Engineer: The target is the sporulation protein YabP, from the Terrabacteria group: MEFEHKMEGQTQIVTLKNRKNLEITGIKKIESLNSEEFFIHTNLGDMLVRGEQLEMQHLDIEKGILWINGLVYSIEYVESLKKNKNKSSFMGKLFK

The starting nanobody, numbered sequentially along its chain, is: EVQLVESGGGLVQAGGSLRLSCVASGITEPLWDTAWYRQPPGNERDWVATIVGSVTAYADSVKGRFTVSRDNAKNTLYLQMNSLEPEDTATYYCWDNDNKIWGQGTLVTVSS

Co-folded model of the target and the binder:
């Protein structure tokens, strides 16, 4: 998916090649990561990447560029409103 | 006020090793989301290596030769550089992503 290359002065590009090579720009911080998921704060919202054998191949944190290799299952923008607040309510919305 | 001070740079022959240190002061939380960058003479500042918690990532040009590590008891970030090549000549900077601050840099010169 491609916006007009910017949205209110912020841009992000997500590129997935062969379900194995995922490149994301606009990264602000990686909240958590392991071989099955990455939870990432981005300039356009929080993002959850799920898969298996996920590895961080490139992380230029100053420019906000992240490359992940592995088998990608899903890439989801998460409207998790605040940290641990209302986790059960959020999980209910996510599964409906 | 958070400050980062790099040290350990110098002149070394190709094939040699250096260990860079980046000491943080004035921080209120342990270093977590940090990286090394380098600026070759006359060029842009390039990403070298990142450490987030205990997870690391490296630029292709330094994989297998450089190792980033952190000692939070000393508030210090390290870069071990082995098998140095003349193309590694640059001023090396540390970056703290939580505080958005650069160090002042330490010059590494690798001679043939």
């Amino acid at each position: 998916m491609e916006f007009e290359h910017k949205m209110e002065g912020q841009t992000q590009i997500v590129t997935l090649k062969n379900r194995k090579n995922l490149e994301i720009t606009g990264i602000k911080k990686i909240e958590s990561l392991n071989s099955e998921e990455f939870f990432i704060h981005t300039n356009l919202g929080d993002m959850l990447v799920r898969g298996e054998q996920l590895e961080m191949q490139h992380l230029d944190i100053e420019k906000g560029i992240l490359w992940i290799n592995g088998l990608v299952y899903s890439i989801e923008y998460v409207e998790s409103l605040k940290k641990n607040k209302n986790k059960s309510s959020f999980m209910g919305k996510l599964f409906k | 006020e958070v400050q980062l001070v790099e040290s350990g740079g110098g002149l070394v022959q190709a094939g040699g090793s250096l260990r860079l240190s980046c000491v943080a002061s004035g921080i209120t939380e342990p270093l977590w989301d940090t990286a090394w960058y380098r600026q070759p003479p006359g060029n842009e500042r390039d990403w070298v290596a990142t450490i987030v918690g205990s997870v690391t990532a490296y630029a292709d040009s330094v994989k297998g030769r450089f190792t980033v590590s952190r000692d939070n008891a000393k508030n210090t970030l390290y870069l071990q550089m082995n098998s140095l090549e003349p193309e590694d000549t640059a001023t090396y900077y540390c970056w703290d992503n939580d505080n958005k601050i650069w160090g002042q840099g330490t010059l590494v010169t690798v001679s043939s």

How does it sit?

Analyst: It lies against target residues K28 to L33 and M56 to E62, mostly strands. The binder's framework residues Y37 and W47 cover the target's H58 to E62, hydrogen-bonding to the backbone. CDR2 meets target L33, M56, L59 and I61, while CDR3's D98 forms a salt bridge with target K29. All structures and outcomes here are computed, with no measurements behind them.

Engineer: The first round edits the binder with V55A. Is it worth synthesizing for tighter binding?

Analyst: Likely yes: predicted binding improves greatly. In CDR2, valine rests against target L33 and M56, while alanine keeps only L33. Binder W32 gains a hydrogen bond to target I30's backbone, V52 reaches target M56, and binder D33 meets target I61 as A35, T50 and W95 leave it. The smaller side chain may let the loops settle differently. This becomes the running best.

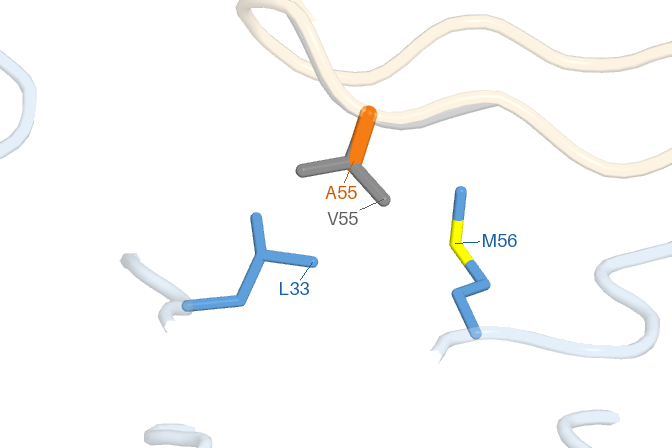
V55A near target L33 and M56, old binder overlaid on the new pose, with the old side chain gray, the new orange and target residues blue. Only one of the repeated predictions is pictured each time, with dashes for its possible hydrogen bonds; the description keeps to bonds found in a majority of the models.

Engineer: Is binding preserved with W32V, T50I and W95K?

Analyst: No, it's predicted to fall sharply, and no reliable pose emerges. Binder W32 and T50 hydrogen-bond to the backbone of target I30 and L59, and W95 touches target E62. Isoleucine lacks threonine's hydroxyl and both large rings go, but the blame can't be divided.

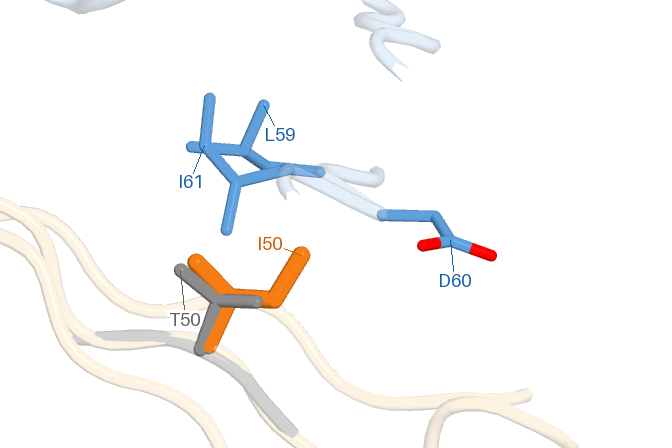
T50I overlaid on the earlier pose, beside target L59, D60 and I61.

Engineer: Is A57S an upgrade or a downgrade?

Analyst: A large predicted downgrade, leaving the placement uncertain. This CDR2 alanine sits against target M56 and H58. Serine adds only a hydroxyl, and the contacts don't explain the loss.

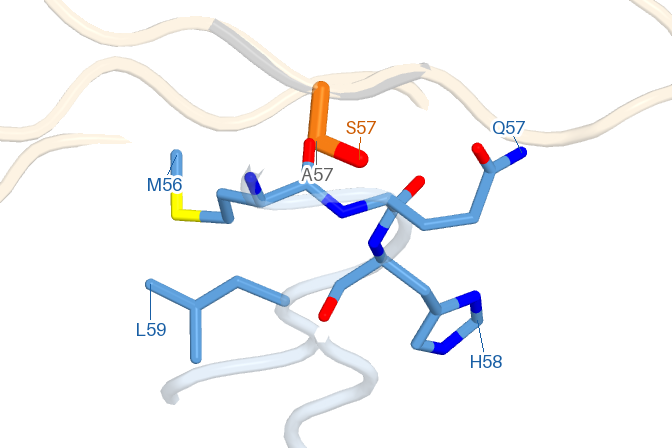
A57S overlaid on the earlier pose, along target M56 to L59.

Engineer: Would D33L, S54D and A57S together be worth making?

Analyst: Likely yes, as predicted binding improves. In CDR1, leucine gives up aspartate's hydrogen bond to target I30's backbone but nestles against K29, I30, L59 and I61, a largely hydrophobic patch that plausibly suits it. Binder S57 keeps alanine's contacts and bonds to target L59's backbone, while position 54 makes no lasting contact either way. Binder R45 gains a salt bridge to target E62, which W95 leaves. No edit earns sole credit, though serine's effect evidently depends on context. All three join the running best.

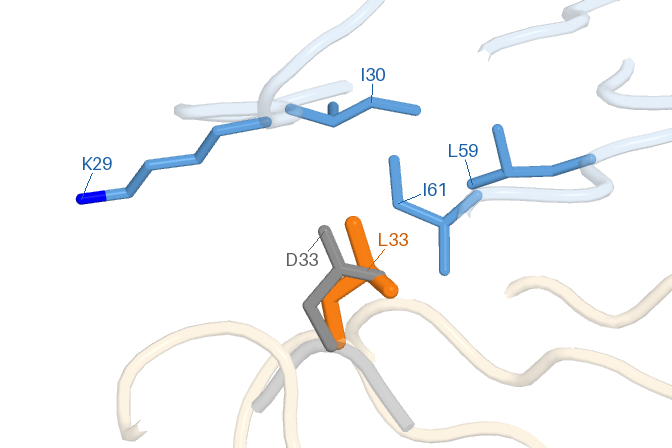
D33L among target K29, I30, L59 and I61.

Engineer: Does binding survive V52Y, Y58Q and D98Y?

Analyst: No, the prediction is far worse, without a dependable pose. Binder V52 fits against target I30, L33 and M56, where tyrosine may be too bulky. Binder Y58 and D98 only graze target Q57 and K29, but their edits could contribute too.

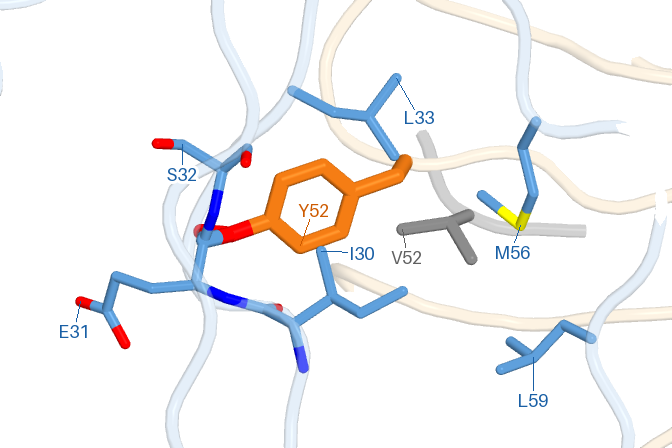
V52Y near target I30, L33, M56 and L59.

Engineer: Upgrade or downgrade for binder L33F?

Analyst: A steep predicted downgrade, with no settled pose. Phenylalanine is hydrophobic too, but its rigid ring may not fit where leucine lies among target K29, I30, L59 and I61.

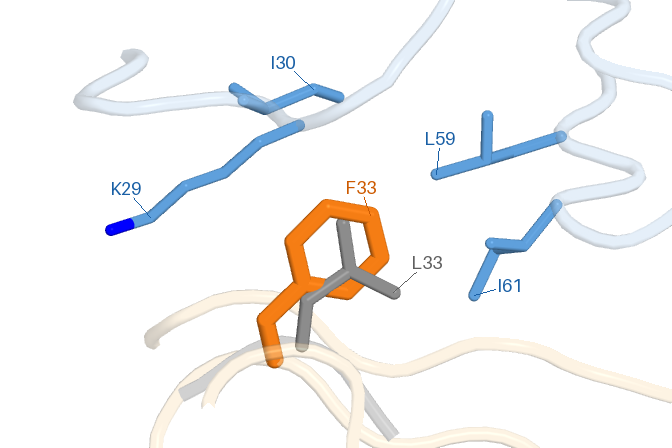
L33F beside target K29, I30, L59 and I61.

Engineer: Is binder L33A worth synthesizing?

Analyst: No, it's predicted to bind much worse. Of leucine's partners, alanine only brushes target I61, probably leaving the patch underfilled. Binder R45 loses its salt bridge, and new contacts from W95 to target E62 and K100 to target K28's backbone don't compensate.

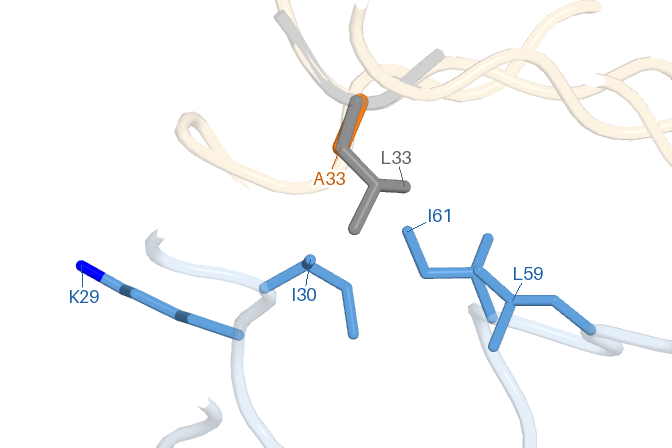
L33A facing target K29, I30, L59 and I61.

Engineer: Is binding preserved with L33E, V52A and D98G in the binder?

Analyst: No, predicted binding is greatly reduced. Glutamate bonds to target I30's backbone and still touches L59 and I61, but puts charge against hydrophobic side chains. Binder A52 keeps target M56 while losing I30 and L33, and G98 loses the slight touch on K29. Binder W95 reaches target I61, and R45's bridge goes. Poorer hydrophobic coverage is a plausible combined cause.

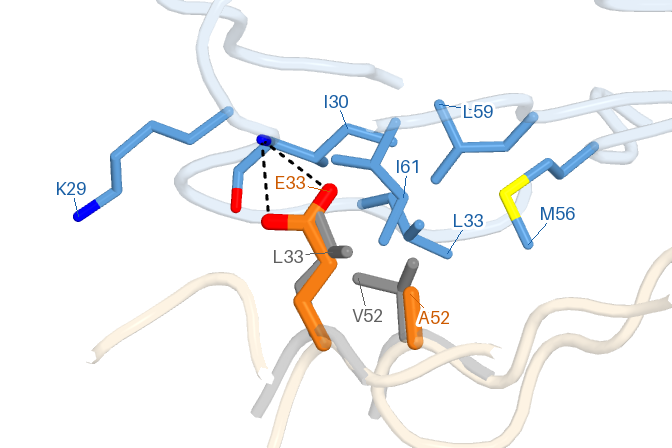
L33E and V52A with target K29, I30, L33, M56, L59 and I61.

Engineer: Which way does T50Q move things?

Analyst: Far down in the prediction, with no trustworthy pose. This CDR2 threonine touches target L59 and hydrogen-bonds to its backbone. Glutamine can hydrogen-bond too, but may be too long for the space.

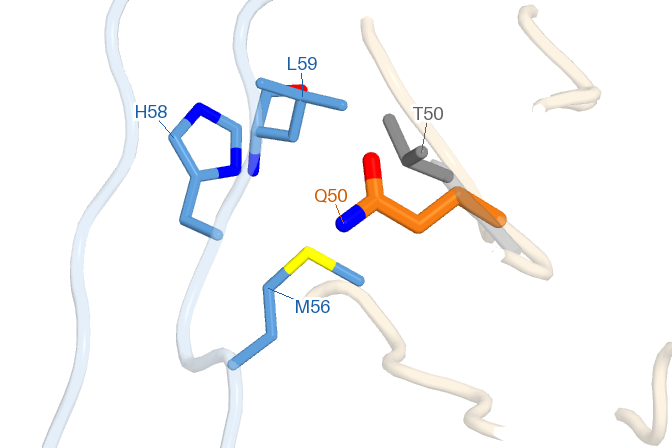
T50Q near target M56, H58 and L59.

Engineer: Would T50L be worth making?

Analyst: No, expected binding is far weaker and the pose unresolved. Leucine could suit target L59's side chain, but it is bulkier than threonine and has no hydroxyl. The position seems to need something both compact and polar.

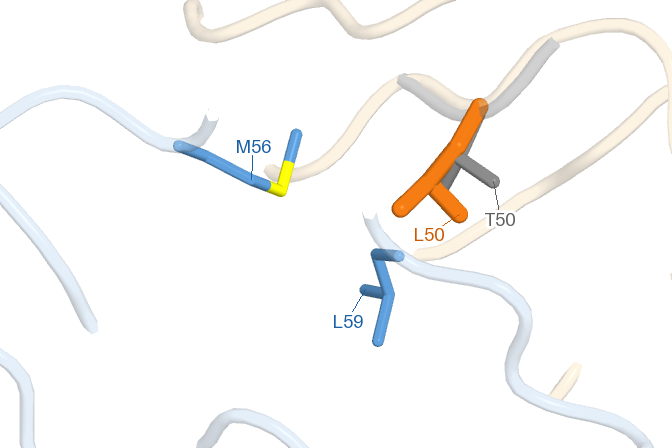
T50L overlaid on the earlier pose, beside target M56 and L59.

Engineer: Is binding preserved with S57T?

Analyst: Preserved and improved, by the prediction. Serine touches target M56 and H58 and bonds to L59's backbone. Threonine lies along the whole stretch from M56 to L59, bonding instead to the backbone of Q57 and H58. Its extra methyl probably adds packing and helps orient the hydroxyl. The running best now carries T57.

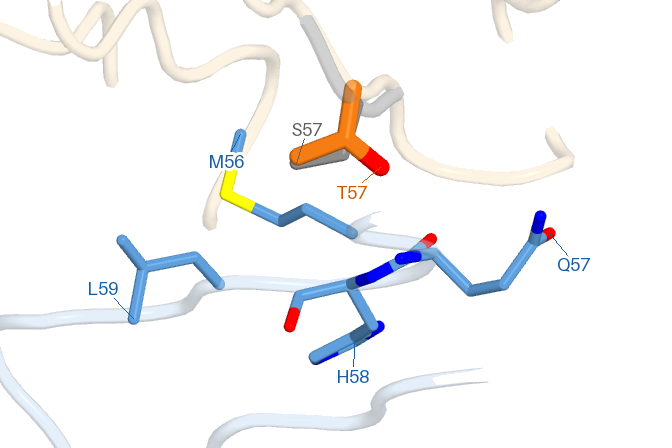
S57T along target M56, Q57, H58 and L59.

Engineer: Is binder L33R an upgrade or a downgrade?

Analyst: A large predicted downgrade, and its placement is unclear. Arginine brings a long, charged side chain to leucine's spot against target I30, L59 and I61, and nearby target K29 may repel it.

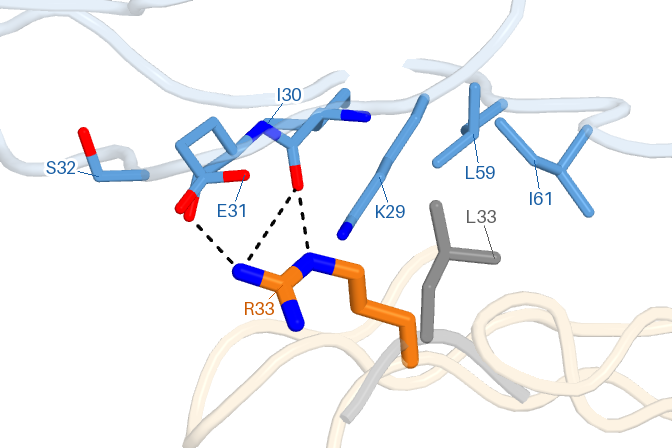
L33R near target K29 to S32, L59 and I61.

Engineer: Are A55V, T57R and D98N worth synthesizing together?

Analyst: No, modelled binding is far worse, with no convincing pose. Binder A55 skims target L33 and M56, and valine reverses the earlier gain there. Arginine replaces the threonine bonded to target Q57 and H58, and asparagine removes the charge that pairs with target K29 in the running best. Any of these could matter.

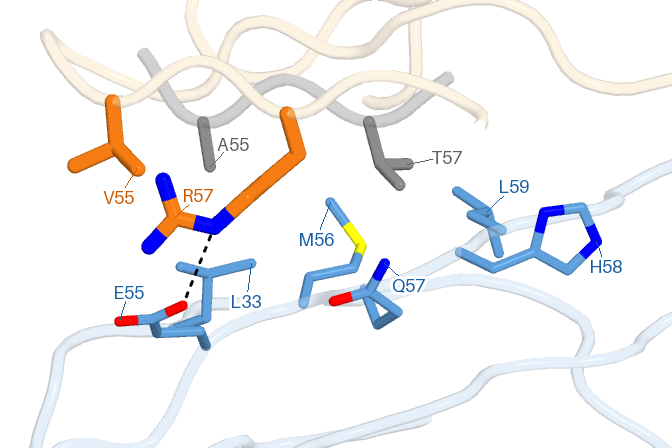
T57R and A55V near target L33 and E55 to L59.

Engineer: Does binding hold with binder edits T28S, L33N and T34S?

Analyst: No, it's predicted to drop heavily. Positions 28 and 34 in CDR1 lack steady target contacts before and after. Asparagine trades leucine's hydrophobic contacts for a faint touch on target K29 and I30, and binder W95 meets target E62 as R45's bridge disappears. Losing leucine is the likeliest cause, though it isn't isolated here.

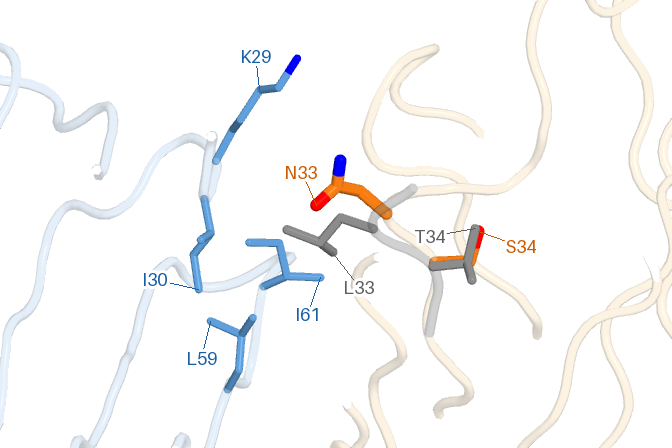
L33N and T34S with target K29, I30, L59 and I61.

Engineer: Upgrade or downgrade for V52I, T56A and D98Y?

Analyst: A severe predicted downgrade, lacking a credible pose. Isoleucine enlarges the valine lying against target I30, L33 and M56. Binder T56 only grazes target M56, while tyrosine at 98 can't form the salt bridge with target K29. Their separate effects are unknown.

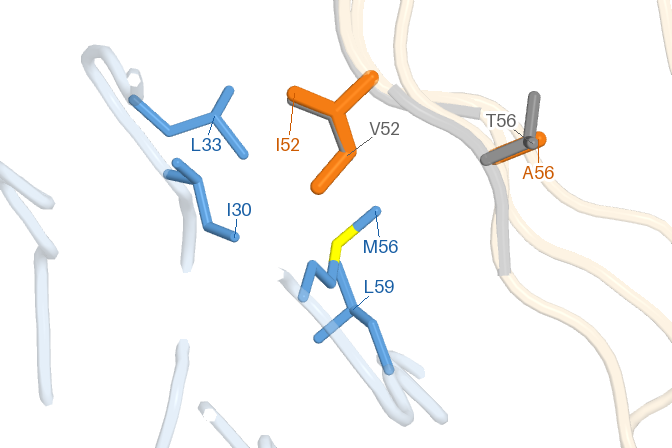
V52I and T56A overlaid on the earlier pose, near target I30, L33, M56 and L59.

Engineer: Is A55G worth making?

Analyst: No, it's predicted to bind far worse, with no firm pose. Alanine's light contact with target L33 and M56 hardly explains that. Glycine may make CDR2 too flexible.

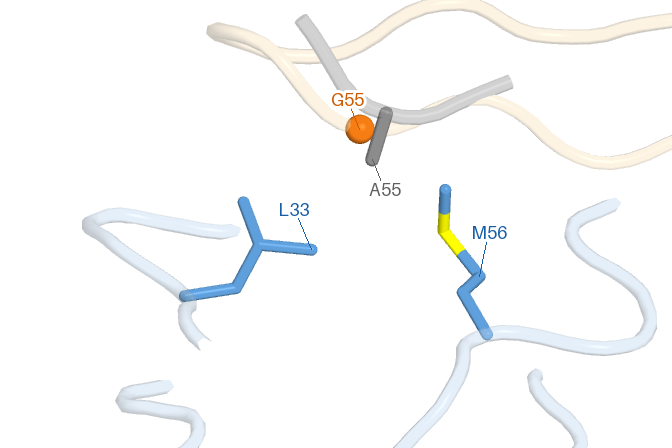
A55G beside target L33 and M56.

Engineer: Which design comes out best overall?

Analyst: The one carrying D33L, S54D, V55A and A57T relative to the start. Its modelled interface is confident and its predicted binding far better: EVQLVESGGGLVQAGGSLRLSCVASGITEPLWLTAWYRQPPGNERDWVATIVGDATTYADSVKGRFTVSRDNAKNTLYLQMNSLEPEDTATYYCWDNDNKIWGQGTLVTVSS

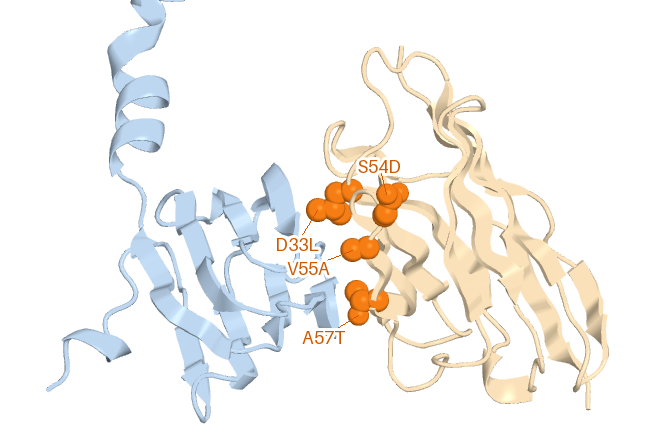
The whole final complex, target pale blue and binder pale orange, with side chains that differ from the start as orange spheres.

Engineer: So what does this target want from a binder?

Analyst: The predictions favor closely fitted hydrophobic side chains beside hydrogen bonds to the target's backbone. On the binder, that means leucine at 33 against target I30, L59 and I61, threonine at 50 and 57 along the M56 to L59 strand, and alanine at 55. Valine at 52 covers target I30, L33 and M56, though it is only ever edited alongside other positions.

The binder's Y37, W47 and W102 cover target H58 to E62, W32 and N97 bond to the backbone of target I30 and K28, and R45 and D98 pair with target E62 and K29. None of these is tested alone.

The predictions argue against aromatic, tiny or charged replacements for binder L33, longer side chains at 50, and either valine or glycine at 55.